# Designing a minibinder against a Bacteroidota HAD family phosphatase

This site on a HAD family phosphatase from Bacteroidota poses a mixed chemical problem. Leucine and isoleucine side chains lie among charged groups, hydroxyls and exposed backbone, so a binder must cover greasy surface without stranding the polar atoms around it. All structures and binding effects described here are computed, and none is measured.

Target sequence: MTDQFITPPFGVLFDMDGVIIDSNPFHKICLERFFKKHQIYLSEANLVQRVYGRRNVEWIPYVFGRSLTPEEIQQYAEEKEQMFRKLYKDAIQPVEGLSEFLARLQEARIPCAIATSAPKANLNFTLSHTHLGHFFQAVIYDEMVANGKPNPEVYLKAASTIGLPPKKCLVFEDSLSGIEAGKEAGCIVIGITTSHSYQELHRADLTIDNFTQLKPTTLQPLFNNIKQH

Starting binder: SVSDLTPEELKKINEEIFKKLLEIFRESKEAAKIEFKKLIKEDIELAQRELRFIMRYVEKNPGNEDAKKLFVFLFEVKR

Co-folded model of the target and the binder:
């Protein structure tokens, strides 16, 4: 009964790749193999700008440099993602300290959600292999949004689903486009250096290396000041 | 550069910056803001690491209200 009258102090919205799991090195290996198979050659700058953190429907037509049918896009997407899941399955684990951080959030009754550019199949793969699904009140994945990061849609939908305004939500992100999405949604954004340097993540409000560097109790005062602005 | 520093050297630098900012903050919030914005402009990575350092100090020293107020203040300056 008391729970229905208590508003949580804030909510937490997690990106998946680079935040929940340090998957981007494996995505990189998989993409290199996929590109070699399809005779695609891209600079690291193009990968950073057009591929990493982007939805499959966005990067696939770009890298092939031609019109593709929706069916071709989906076939290439599934080919790449099946390669990734096979490669990663024996190495998949949460980012350091995440399981403990999620447990502390749950103990404090702080709701959390996943907001990812990844397809549903990769979300299911991640949750089934890390066993973290019970911590999340909501999951928002690629098929559930019309617009990808840096558009704020995925974070707005995640915040709405856990019943909190974006200004009372904190985003964990590893990508430049994801940081922009979280800030455009009106959230506090914490950057994680799994994929980018401190300097590259300078637009985040705070930057950490992993979840051992953060306690939920230290975050609550940050939302008291936001109410007053 | 921060990349050229050992972990011990970086910790000492963060501790000295923290002590300076805390002393300035106790006297003037505006002076602390100016000093921290100067750090952001000169070395954004060091500023980001300093903010994390102060956060961890507050976690370890929850009775130090001045450190807590400094952390929240500098967070808002960065933001």

The binder faces the site with helices 3 and 4. Below, residues numbered up to 79 belong to the binder, and all higher numbers belong to the target. Each round tests one swap against the current lead, initially the starting binder.

## The rim and a binder loop

Round 1 tries E59->D in helix 3, where glutamate rests against K215 and T218, hydrogen bonding to the former's backbone and to the latter. The swap is predicted to be harmless, and the current lead stays. Aspartate loses the backbone bond but keeps the other contacts, suggesting that a shorter acid can do much the same job.

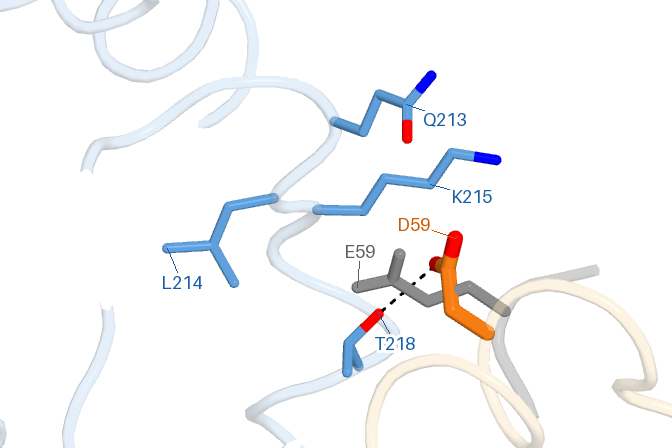
E59->D near target K215 and T218, with the old side chain gray, the new one orange and target residues blue. Each close-up shows one of several predicted models, with close polar atoms joined by dashes; the text counts only contacts that most of the models share.

In round 2, V72->E replaces a helix 4 valine that leans on P221. The predicted effect is positive, and this design becomes the current lead. Glutamate leaves P221 to contact and hydrogen bond with N224. Its length and polar tip probably suit this edge by reaching a partner that valine cannot use.

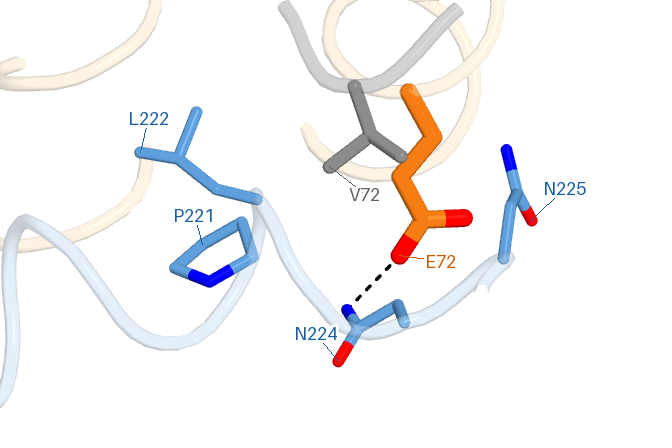
V72->E beside target P221, L222 and N224.

Round 3 makes D43->N at a loop position with no lasting target contact. The predicted effect is neutral, so the swap is not kept. Asparagine also stays clear of the target, which may explain why the charge matters little.

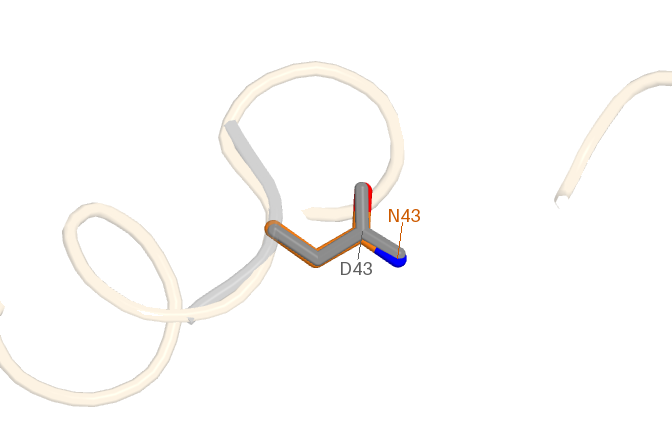
D43->N, with no target residue close enough to be drawn.

## The hydrophobic patch

F75 in helix 4 lies against I188, D205 and L222, and round 4 tests F75->L. The predicted effect is strongly negative. Leucine retains only L222, and elsewhere R52 loses its salt bridge to D209. The broad aromatic ring apparently spans a surface that a smaller hydrophobic group cannot cover.

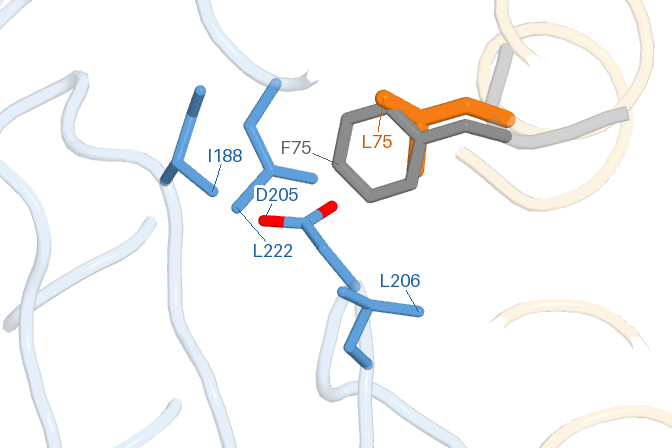
F75->L among target I188, D205, L206 and L222.

## Helix 3 near Y198, D209 and Q213

Round 5 applies R49->I to an arginine that forms a salt bridge with D209. This is predicted to be very harmful. Isoleucine settles against Y198, but that nonpolar contact seems a poor trade for the charge pair.

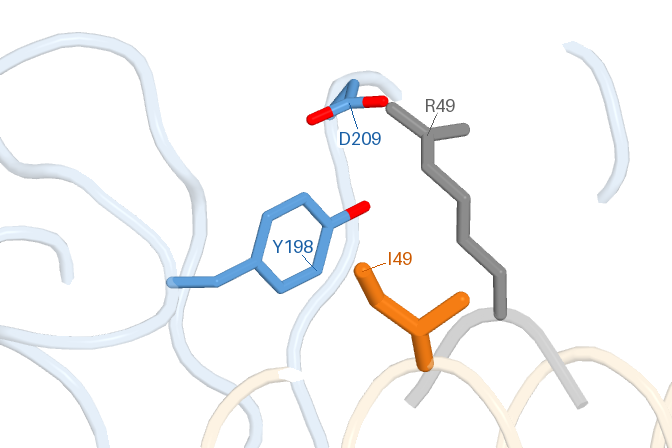
R49->I near target Y198 and D209.

Round 6 brings R56->I, where arginine touches and hydrogen bonds to Q213. The swap is predicted to be helpful and joins E72 in the current lead. Isoleucine keeps the Q213 contact without the bond, while Q48 gains a hydrogen bond to T207, R49 reaches Y198 and F75 reaches L206. A compact side chain may let the surrounding interface seat better.

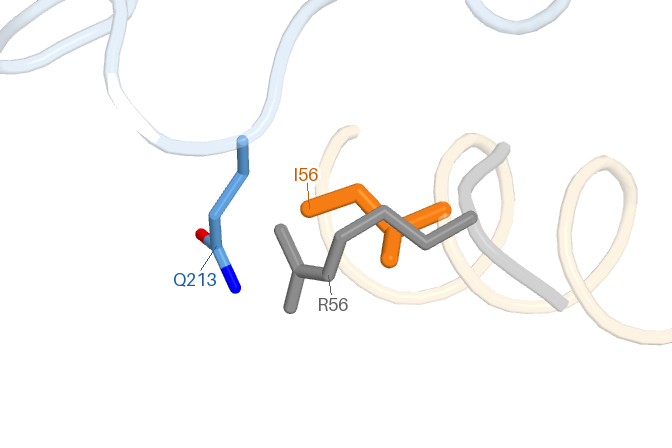
R56->I beside target Q213.

R49, now touching Y198 as well as pairing with D209, undergoes R49->N in round 7. The predicted effect is negative by a wide margin. Asparagine only grazes Y198 and makes no salt bridge. Since neither a greasy nor a neutral polar replacement serves, arginine's reach and positive charge are probably what count.

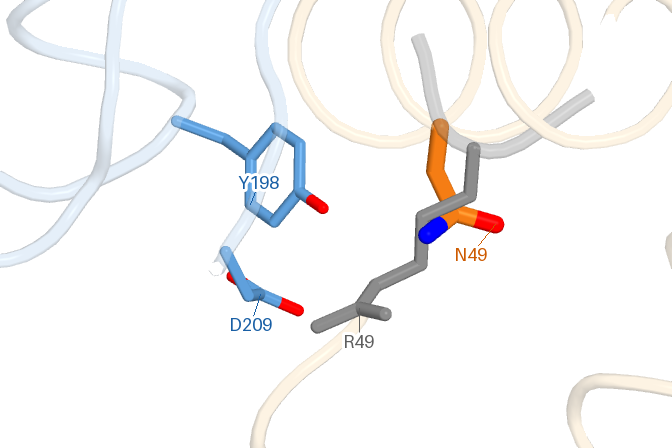
R49->N near target Y198 and D209.

## The H202 to D209 stretch

In round 8, K78->D changes a helix 4 lysine that hydrogen bonds to the backbone of H202 and A204. It is predicted to be harmful. Aspartate finds no stable contact, and the Q48 to T207 hydrogen bond and F75 to L206 contact weaken or disappear. Lysine's ammonium group can donate to backbone carbonyls, which a carboxylate cannot.

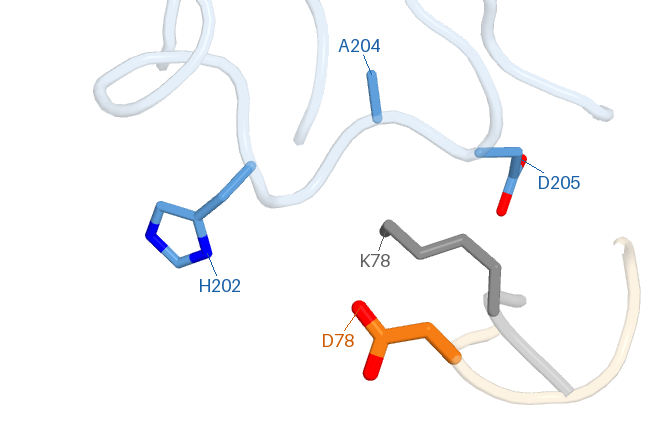
K78->D by target H202, A204 and D205.

Round 9 tests Q48->M in helix 3. Glutamine contacts Y198, L206 and T207, and hydrogen bonds to both the backbone and side chain of T207. The swap is predicted to be harmless but is not adopted. Methionine gives up the bonds, keeps the packing and adds H202, so extra nonpolar contact may offset the polar loss.

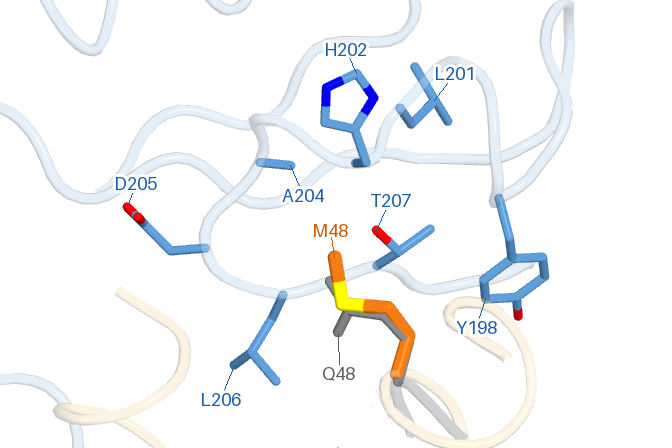
Q48->M among target Y198, H202, L206 and T207.

With K78->L, round 10 returns to the lysine bonded to the H202 and A204 backbone. Here the predicted effect is strongly negative. Leucine merely brushes D205. It carries no negative charge, so the missing donor, more than repulsion alone, is the likely problem at this position.

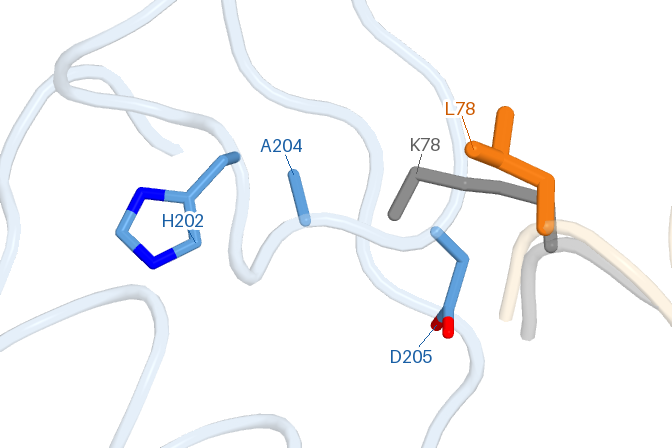
K78->L by target H202, A204 and D205.

R52 in helix 3 hydrogen bonds to Y198 and the T207 backbone, lies on I208 and pairs with D209. Round 11 makes R52->N. The predicted effect is neutral, leaving the current lead in place. Asparagine keeps only the backbone bond, and Q48 loses its bonds to T207. The contacts do not explain why so much loss is tolerated.

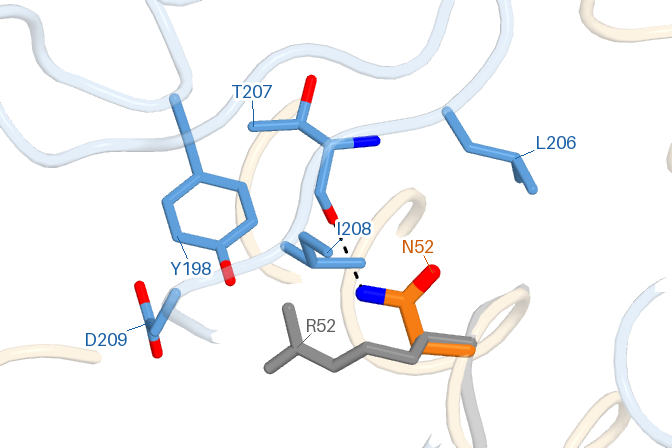
R52->N near target Y198, T207, I208 and D209.

## The K215 edge and the D209 flank

Round 12 tries E59->Q. In the current lead, glutamate forms a salt bridge with K215, hydrogen bonds to T217 and rests on T217 and T218. The swap is predicted to be harmful. Glutamine still touches the threonines but loses both polar interactions. Because its shape is so similar, the result points to the negative charge.

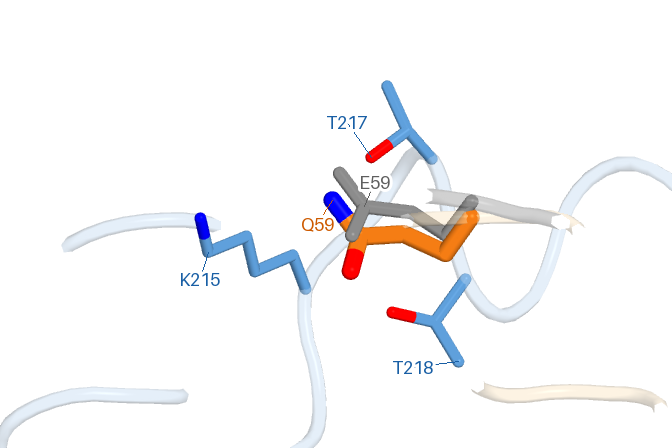
E59->Q near target K215, T217 and T218.

In round 13, R52->D replaces the arginine engaging Y198, T207, I208 and D209. The predicted effect is negative. Aspartate makes only faint contact with Y198, T207 and I208. The similarly sized asparagine is tolerated, so the likely causes are the lost T207 backbone bond and an acid placed near D209.

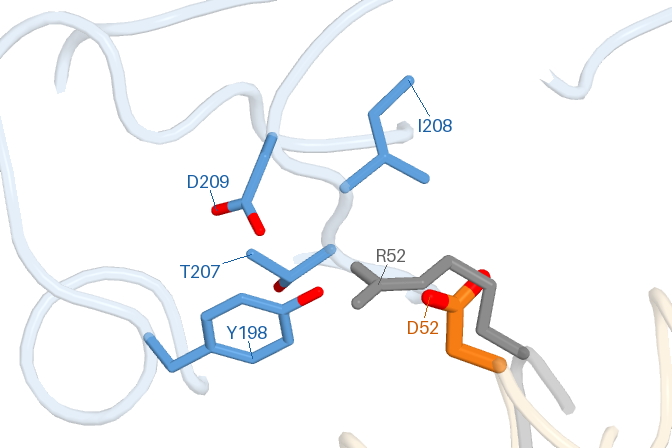
R52->D near target Y198, T207, I208 and D209.

Round 14 puts E59->Y in place of the glutamate that pairs with K215 and bonds to T217. This is predicted to be severely harmful. Tyrosine hydrogen bonds to K215 and lies against it and both threonines, while M55 gains L219. Those contacts apparently cannot replace the charge, consistent with only aspartate being tolerated among the swaps here.

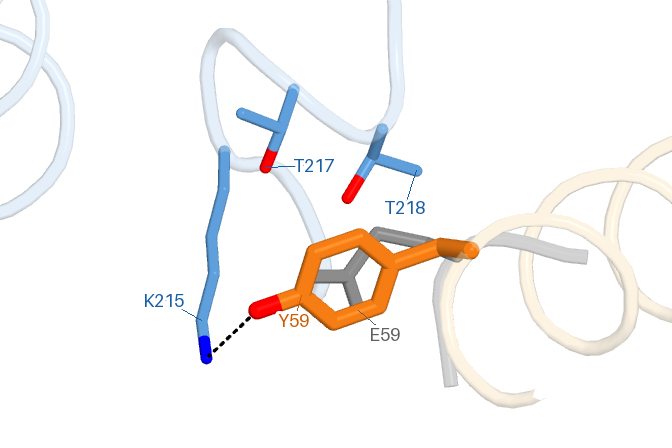
E59->Y near target K215, T217 and T218.

## The end of helix 4 and the binder's tail

Round 15 tests K78->E, again at the lysine bonded to the H202 and A204 backbone. A large negative effect is predicted. Glutamate skims H202, A204 and D205 without bonding. Like aspartate and leucine, it lacks a side-chain donor, and its charge may also clash with D205.

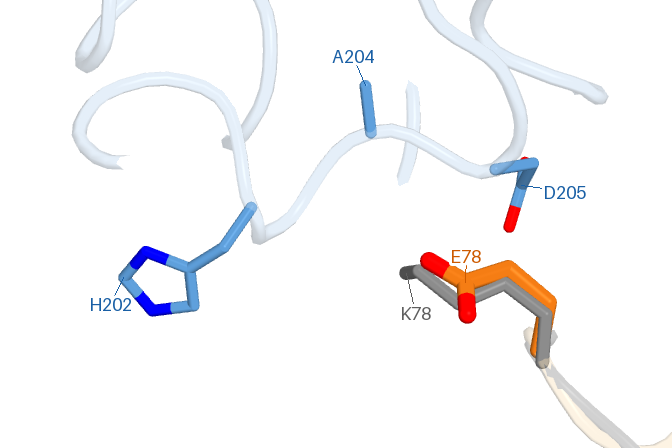
K78->E by target H202, A204 and D205.

Round 16 makes R79->N at the terminal residue, which rests on D205. The swap is predicted to be very harmful. Asparagine keeps that contact and adds a hydrogen bond to the D205 backbone, but Q48 loses contact with L206 and T207. That distant shift, or the removal of positive charge near D205, may outweigh the new bond.

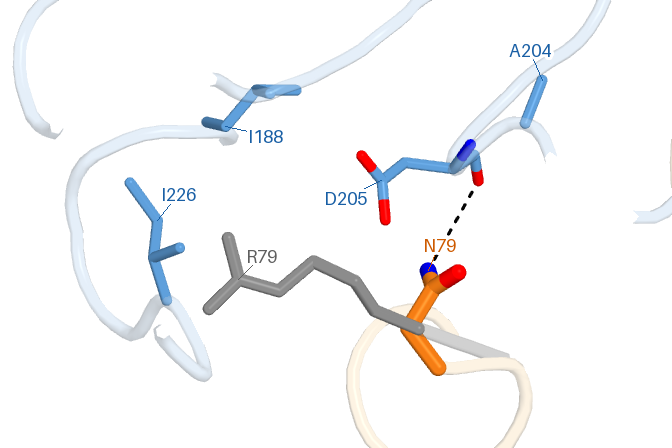
R79->N near target A204 and D205.

## The resulting interface

The best design carries V72->E and R56->I. Its modelled interface is confident, and it is predicted to bind far better than the starting binder.

Final binder: SVSDLTPEELKKINEEIFKKLLEIFRESKEAAKIEFKKLIKEDIELAQRELRFIMIYVEKNPGNEDAKKLFEFLFEVKR

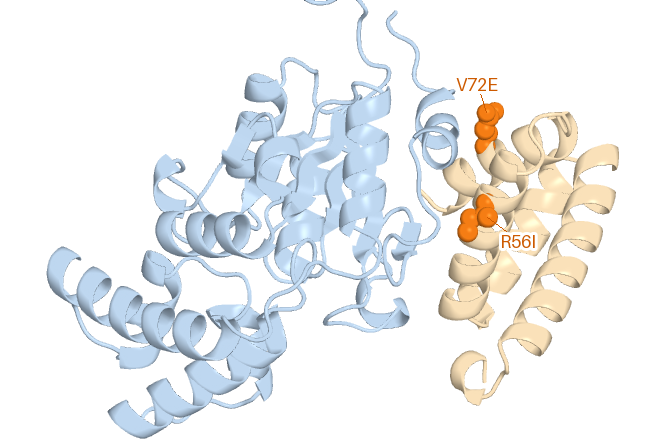
The whole final complex, with the target pale blue, the binder pale orange and side chains that differ from the start as orange spheres.

The predictions favor a broad hydrophobic side chain, phenylalanine over leucine, at binder position 75, covering target I188, L206 and L222. Binder L51, M55 and F71 extend this nonpolar contact but are untested. Around it, the favored residues are arginine at 49 for D209, lysine at 78 for the H202 and A204 backbone, arginine at 79 beside D205, and an acid at 59 facing K215. At the rim, glutamate at 72 reaches N224 and isoleucine at 56 rests on Q213.

There is more freedom at 43, which accepts asparagine, at 48, which accepts methionine, and at 52, which accepts asparagine. The predictions argue against shrinking F75, placing an acid at 52 or 78, or removing the charge at 49, 59, 78 or 79, even when the replacement makes new contacts.